# Side-chain swaps in a minibinder for a Sistotremastrum kinase domain protein

The target is a fungal-type protein kinase domain-containing protein from Sistotremastrum.

Target sequence: MAAPSFLRFVTQSDMNQLEPWLGKAHEGSESEVNSIWNAALYQYFVDSSPKQRLIEPEATPFNSRSKIDLALADMQYSSDFVKTPFLVLFEGKSKAGDDWKHAIRQLFDYAVEVTKVQTQKTVWLVGGKGAEVKFWRFVYTDQEQMKAIKWDISKPDSQNPTFEKQTGGPTYKLALNRLEIQKILTYIAGRIA

Starting binder sequence: SLATQAYYSIYLHIKLNNKQSEEELKDIRILLKIIKKSGDEEAYKKAIEAIEKSPQVAEFIAQ

This is the structural model for those sequences.
Amino acid sequence: MAAPSFLRFVTQSDMNQLEPWLGKAHEGSESEVNSIWNAALYQYFVDSSPKQRLIEPEATPFNSRSKIDLALADMQYSSDFVKTPFLVLFEGKSKAGDDWKHAIRQLFDYAVEVTKVQTQKTVWLVGGKGAEVKFWRFVYTDQEQMKAIKWDISKPDSQNPTFEKQTGGPTYKLALNRLEIQKILTYIAGRIA
Amino acid sequence: SLATQAYYSIYLHIKLNNKQSEEELKDIRILLKIIKKSGDEEAYKKAIEAIEKSPQVAEFIAQ
């Protein structure tokens, strides 16, 4: 099945509607950045999945001391209703907000807290800062736990990203790098399926 | 289509940004190459029109 379009660009009318949203990410608040990514995470990981999943805003997985902006988790349907495992963590910043170094540290700390407790030791990380985005794979048991995700769009048949040092991966732009973003989100969706 | 998505990426990015970094200019060149290889002449024509509205991008692509 073909990968879904990032934010469903199908017609010129769709483009005209999306342009203001991309402008809001570019110049907007952290809340506006988080809104765009809530929609994207839902599209790729909830709406397309047969599993029962939820996106928890301001999540405190496993009684963590600080909140992560968005967390995707599987739901265990039982009398206790438990959210586990956590699969994707997202932290958003406005363009003028905290720099990428701070956002990366927040994501790393959340990933450690989550993967230390839960059985699933891999979690996927997304940072959004204004109209920019970066992606990581975190594996608690790896020597280098957090690696940046890169997709080479010049290789049209590639089914896999490459993994780079934590700070060495590309910073993608929501408008310009839609194809890379689509490929990475689709890849993650396949990995957490 | 892939060519149409690549065109929209070029169009939107140029419209939303007055200035492009070196990395962004290289990405625009890659997208244009994808469109050209696709054989979609309409998408290619539109992408060139969008690029020509930015002197910076047009100059870079002409190199």

All structures and binding changes here come from a computer model's assessment of predicted interfaces, not from measurement.

## Design 1

What happens when the starting binder receives L2V, Q5K and I28A?

The predicted effect is strongly negative. In the binder's first helix, L2 and Q5 originally rest against target L179, with Q5 also hydrogen-bonding to target Q182. I28, in the second helix, only grazes target L176. The variant cannot be placed reliably on the target, and no single swap can be blamed.

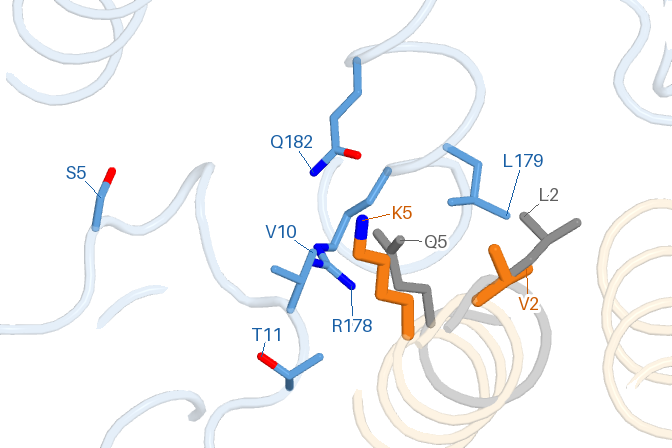
Binder swaps Q5K and L2V near target R178, L179 and Q182, with old side chains gray, new ones orange and target residues blue. Throughout, dashed lines are the polar contacts of just the one model drawn; the discussion ignores those that don't recur across predictions.

## Design 2

How do E23Y and E24V, neighbors in the second helix, affect the binder?

The pair is predicted to be very damaging, leaving no dependable binding arrangement. In the parent sequence, E24 lies against target K173 and L176, while E23 brushes target P170 and K173. Removing acidic groups near a lysine may be the cost.

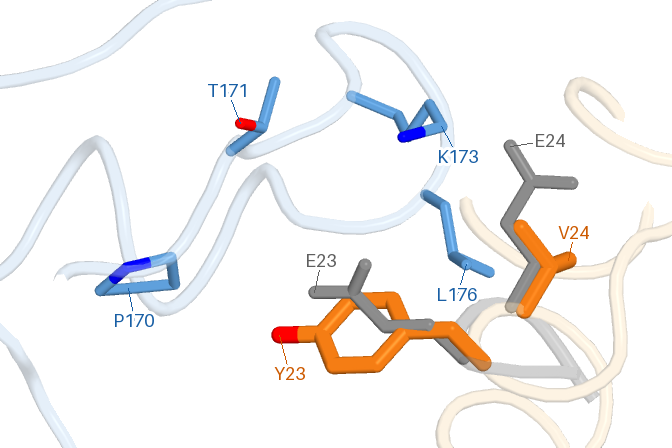
Binder swaps E24V and E23Y near target P170, K173 and L176.

## Design 3

What does D27M do in the second helix?

It is predicted to be tolerated, and the parent sequence stays. Binder D27 touches target L176 and hydrogen-bonds to N177, but sits near the like-charged E180. Methionine gives up the bond, removes the repulsion and meets target I153, L176 and E180. These gains and losses may roughly cancel.

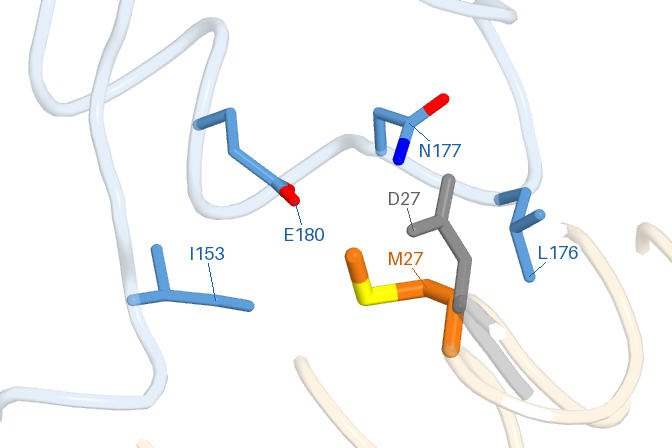
Binder swap D27M beside target I153, L176, N177 and E180.

## Design 4

What follows from combining D27E with I34W in the same helix?

The predicted effect is sharply negative, and the model finds no convincing fit. Glutamate keeps a negative charge at a position near target E180, while tryptophan adds bulk where binder I34 meets target I153. Either could be responsible.

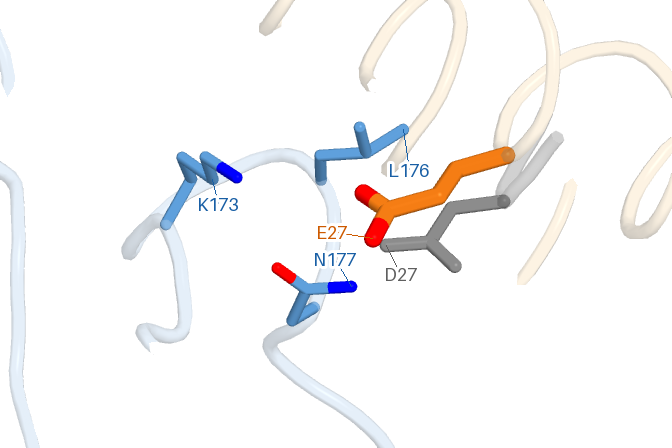
Binder swap D27E near target K173, L176 and N177.

## Design 5

How does the binder fare with I34Y alone?

This swap is predicted to be damaging. Tyrosine fails to keep the isoleucine's hydrophobic contact with target I153, and binder Q5 also loses touch with target L179. A large ring with a polar tip seems a poor match for this spot.

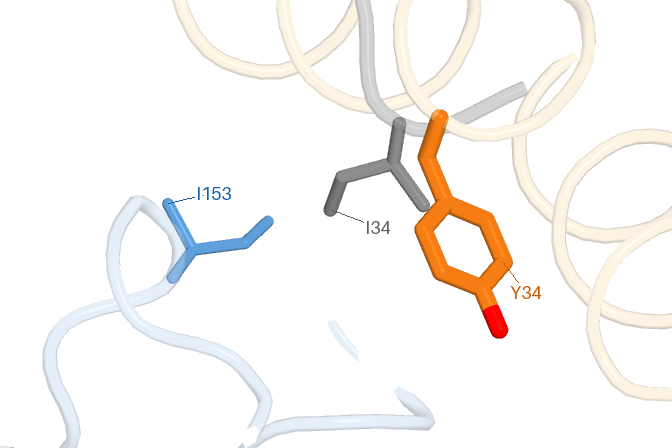
Binder swap I34Y near target I153.

## Design 6

What comes of L2D together with the loop swaps Q20F and S54N?

The predicted effect is positive, and this design becomes the parent sequence. Binder D2 keeps leucine's contact with target L179 and adds a salt bridge to K183. Binder Q5 shifts its hydrogen bond from target Q182 to R178. Neither loop position contacts the target consistently, before or after, so the salt bridge is a plausible explanation, though L2D is never tested alone.

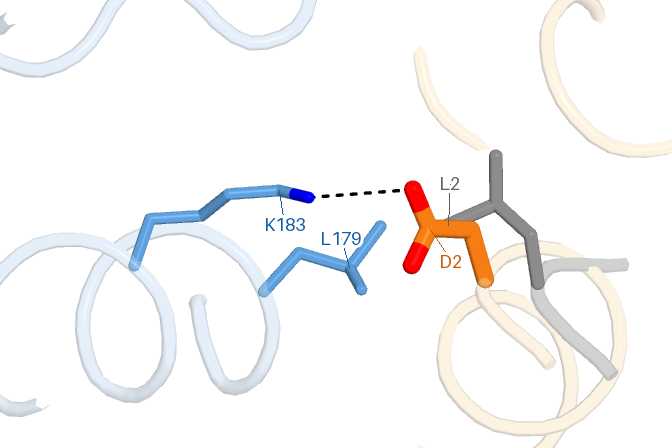
Binder swap L2D beside target L179 and K183.

## Design 7

What is the effect of L16V in the first helix?

The shorter side chain is predicted to be tolerated, but is not kept. Leucine touches target L22, whereas valine touches target E19. Binder L12 moves the opposite way, from E19 to L22, which may compensate.

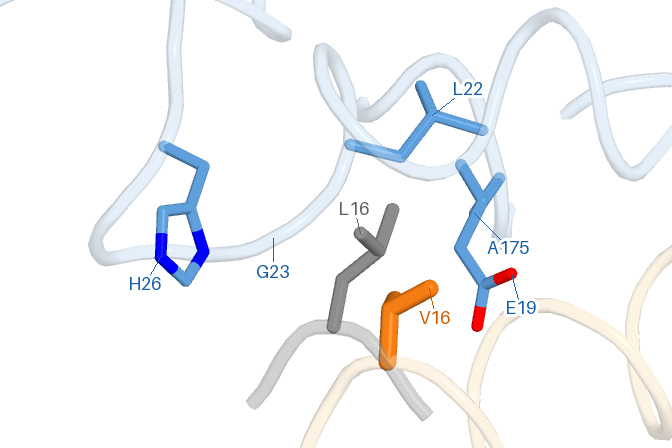
Binder swap L16V near target E19, L22 and G23.

## Design 8

How does the second helix respond to I28M?

The predicted effect is neutral, so the parent sequence is unchanged. Both hydrophobic side chains only skim target L176, which probably leaves little to gain or lose.

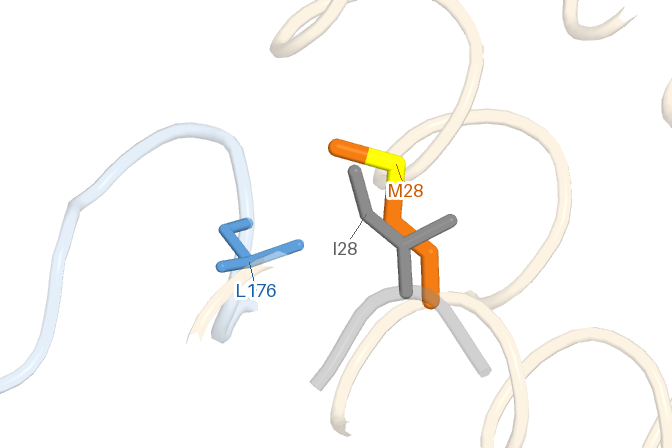
Binder swap I28M near target L176.

## Design 9

What do Y7W, Y11L and I34V do together?

They are predicted to be damaging. In the first helix, binder Y7 and Y11 hydrogen-bond to target Q12 and N16, respectively. Tryptophan makes no lasting contact, and leucine leans on target M15 instead. Binder V34 still reaches target I153, so the lost hydrogen bonds are likelier culprits, though unproven ones.

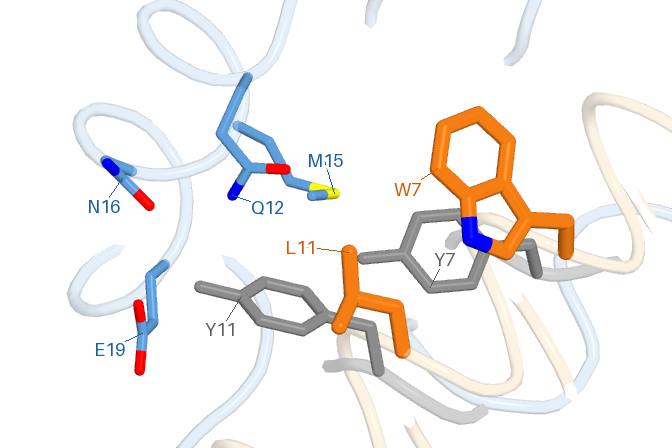
Binder swaps Y11L and Y7W near target Q12, M15 and N16.

## Design 10

Where do A6V, Y7H and the loop swap N17I leave the binder?

Their predicted effect is strongly negative. Binder position 6 remains marginal to target L179, H7 loses tyrosine's hydrogen bond to target Q12, and I17 makes fuller contact with target H26 than asparagine does. Elsewhere, binder Q5 and S9 lose hydrogen bonds to target R178 and the L176 backbone, respectively. The first helix may be seated differently, but the responsible swap is unclear.

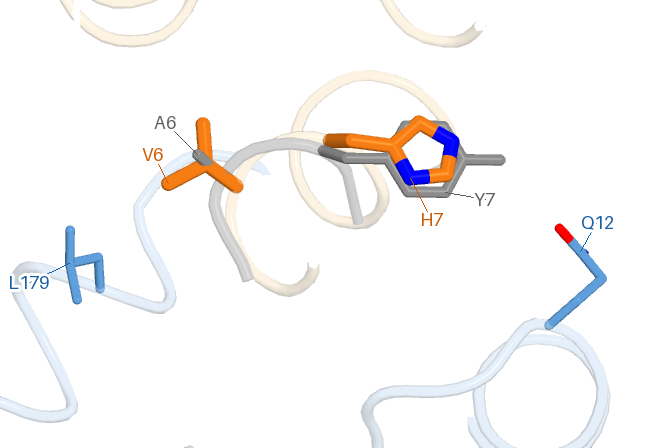
Binder swaps A6V and Y7H near target Q12 and L179.

## Design 11

What does T4L change in the first helix?

It is predicted to be tolerated, without displacing the parent sequence. Like threonine, leucine hardly reaches target V10, so its extra hydrophobic surface apparently goes unused.

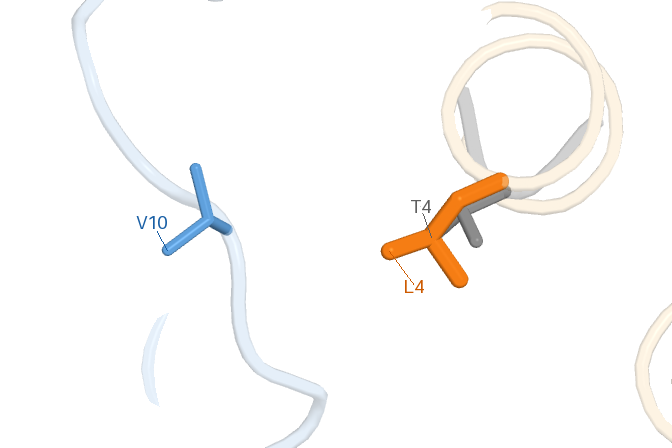
Binder swap T4L near target V10.

## Design 12

How does the first helix respond to Y8H and L16P?

The combination is predicted to be highly damaging. Binder Y8 contacts target V10, T11 and M15 and hydrogen-bonds to the backbone of V10 and Q12. Histidine retains the V10 and M15 interactions but loses the others. Proline abandons leucine's contact with target L22 and may also distort the helix, so both swaps are suspects.

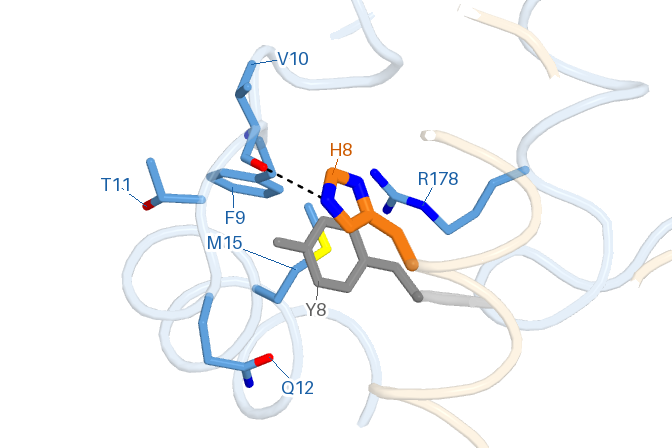
Binder swap Y8H beside target V10, T11, Q12 and M15.

## Design 13

What happens with S9E, midway along the first helix?

The predicted effect is strongly negative. Binder S9 hydrogen-bonds to the target backbone at A175, L176 and R178. Glutamate touches these residues but trades those bonds for one to the L179 backbone, and brings its charge near target E180. Binder D2 also loses its salt bridge to target K183. The site appears to need a small hydrogen-bond donor.

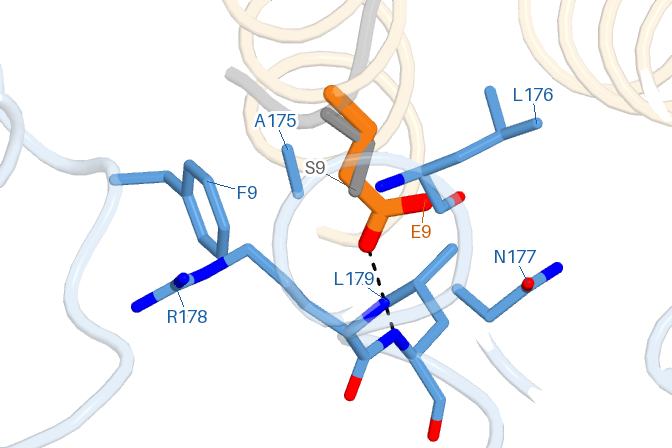
Binder swap S9E beside target A175, L176, R178 and L179.

## Design 14

What results from L12V, E24D and I34L?

These conservative swaps are predicted to be damaging together. Binder V12 keeps leucine's contact with target M15 but exchanges E19 for A175. Binder D24 stays against target L176 and forms a salt bridge with K173, while L34 largely slips off target I153. Poorer shape matching may outweigh the new charge pair.

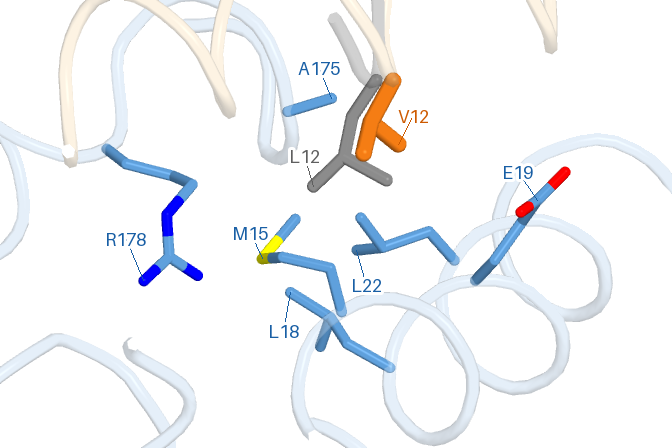
Binder swap L12V near target M15, E19 and A175.

## Design 15

How do Q5E and L16F affect the first helix?

The pair is predicted to be advantageous and enters the parent sequence. Binder E5 turns glutamine's hydrogen bond with target R178 into a salt bridge, keeps L179, touches Q182 and hydrogen-bonds to target S5. Binder F16 leaves target L22 to lie over E19 and G23, where glycine's missing side chain may make room for a ring. Either swap could supply the gain, which comes despite binder Y7 and Y8 losing hydrogen bonds to target Q12 and V10, respectively.

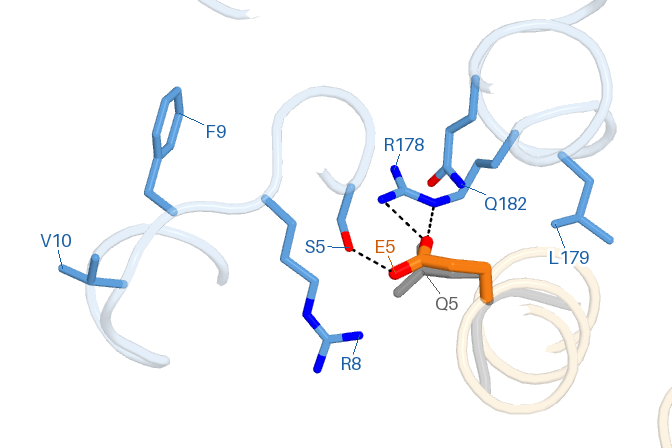
Binder swap Q5E beside target S5, R178, L179 and Q182.

## Design 16

What does D27M do in the current parent sequence?

Here the predicted effect is positive, and the swap is carried forward. Binder D27 now only touches target L176, whereas methionine spans both L176 and I153. In design 3, the same swap sacrifices a hydrogen bond to target N177. With that bond already absent, the added hydrophobic contact may become a net gain.

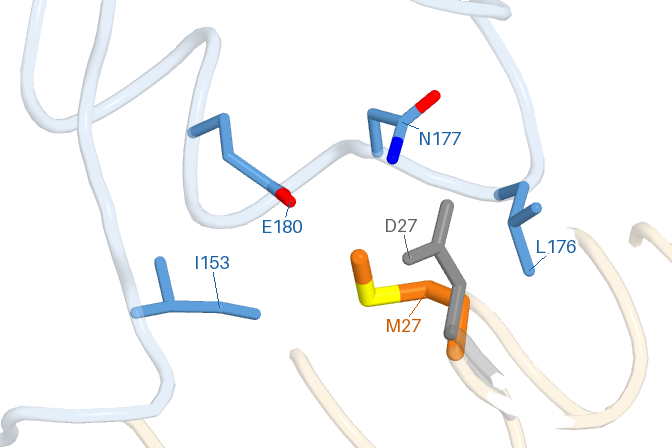
Binder swap D27M beside target I153, L176, N177 and E180.

## Design 17

What is the consequence of L12Q in the first helix?

It is predicted to be severely damaging. Binder L12 rests against target E19, while glutamine meets target M15, L22 and A175 and hydrogen-bonds to R178. Binder Y8 loses contact with target R8. The new contacts alone do not explain the drop, but burying a polar amide among hydrophobic residues may be costly.

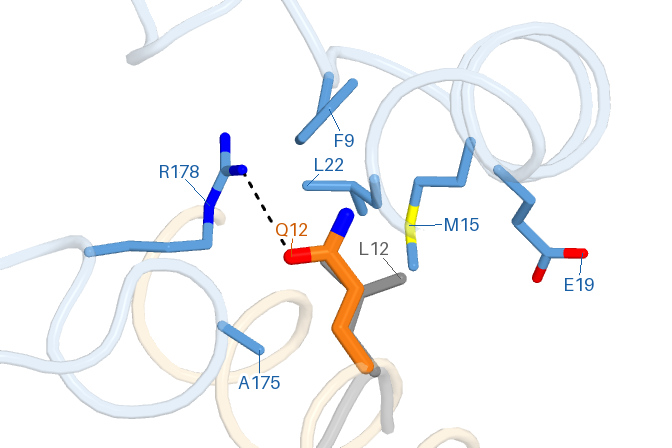
Binder swap L12Q near target M15, E19, L22, A175 and R178.

## The final binder and what the target favors

Design 16 is the best overall, carrying L2D, Q5E, L16F, Q20F, D27M and S54N. It is predicted to bind far better than the starting binder, with a confidently modelled interface.

Final binder sequence: SDATEAYYSIYLHIKFNNKFSEEELKMIRILLKIIKKSGDEEAYKKAIEAIEKNPQVAEFIAQ

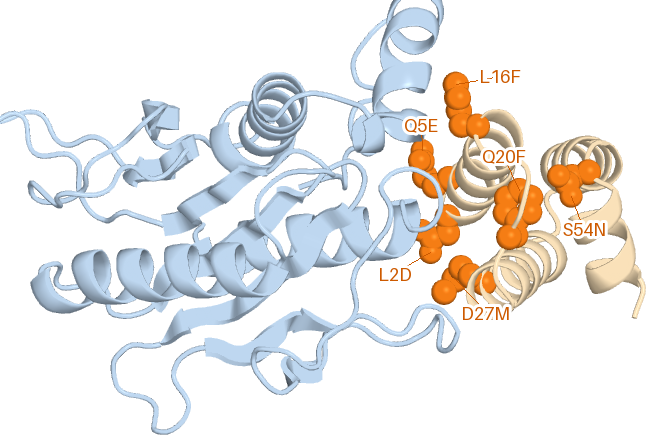
The final complex, with the target pale blue, the binder pale orange and side chains that differ from the start as orange spheres.

In the binder's first helix, the predictions favor acidic D2 and E5 opposite target K183 and R178, and a small S9 bonded to the backbone around target L176. They also favor Y8 against target M15, a hydrophobic L12, K15 paired with target E19, and F16 across target G23. Support for D2, E5 and F16 comes only from combined swaps, and K15 is never varied.

In the second helix, they favor E24 beside target K173, with hydrophobic M27, I30 and I34 gathered around target I153 and M27 also covering L176.

The clearest swaps to avoid are S9E, L12Q and I34Y, each predicted to be damaging alone. Designs that replace binder Y7 or Y8 also fare poorly, though always alongside other swaps. Hydrophobic substitutions at the peripheral binder positions 4 and 28 bring no predicted benefit.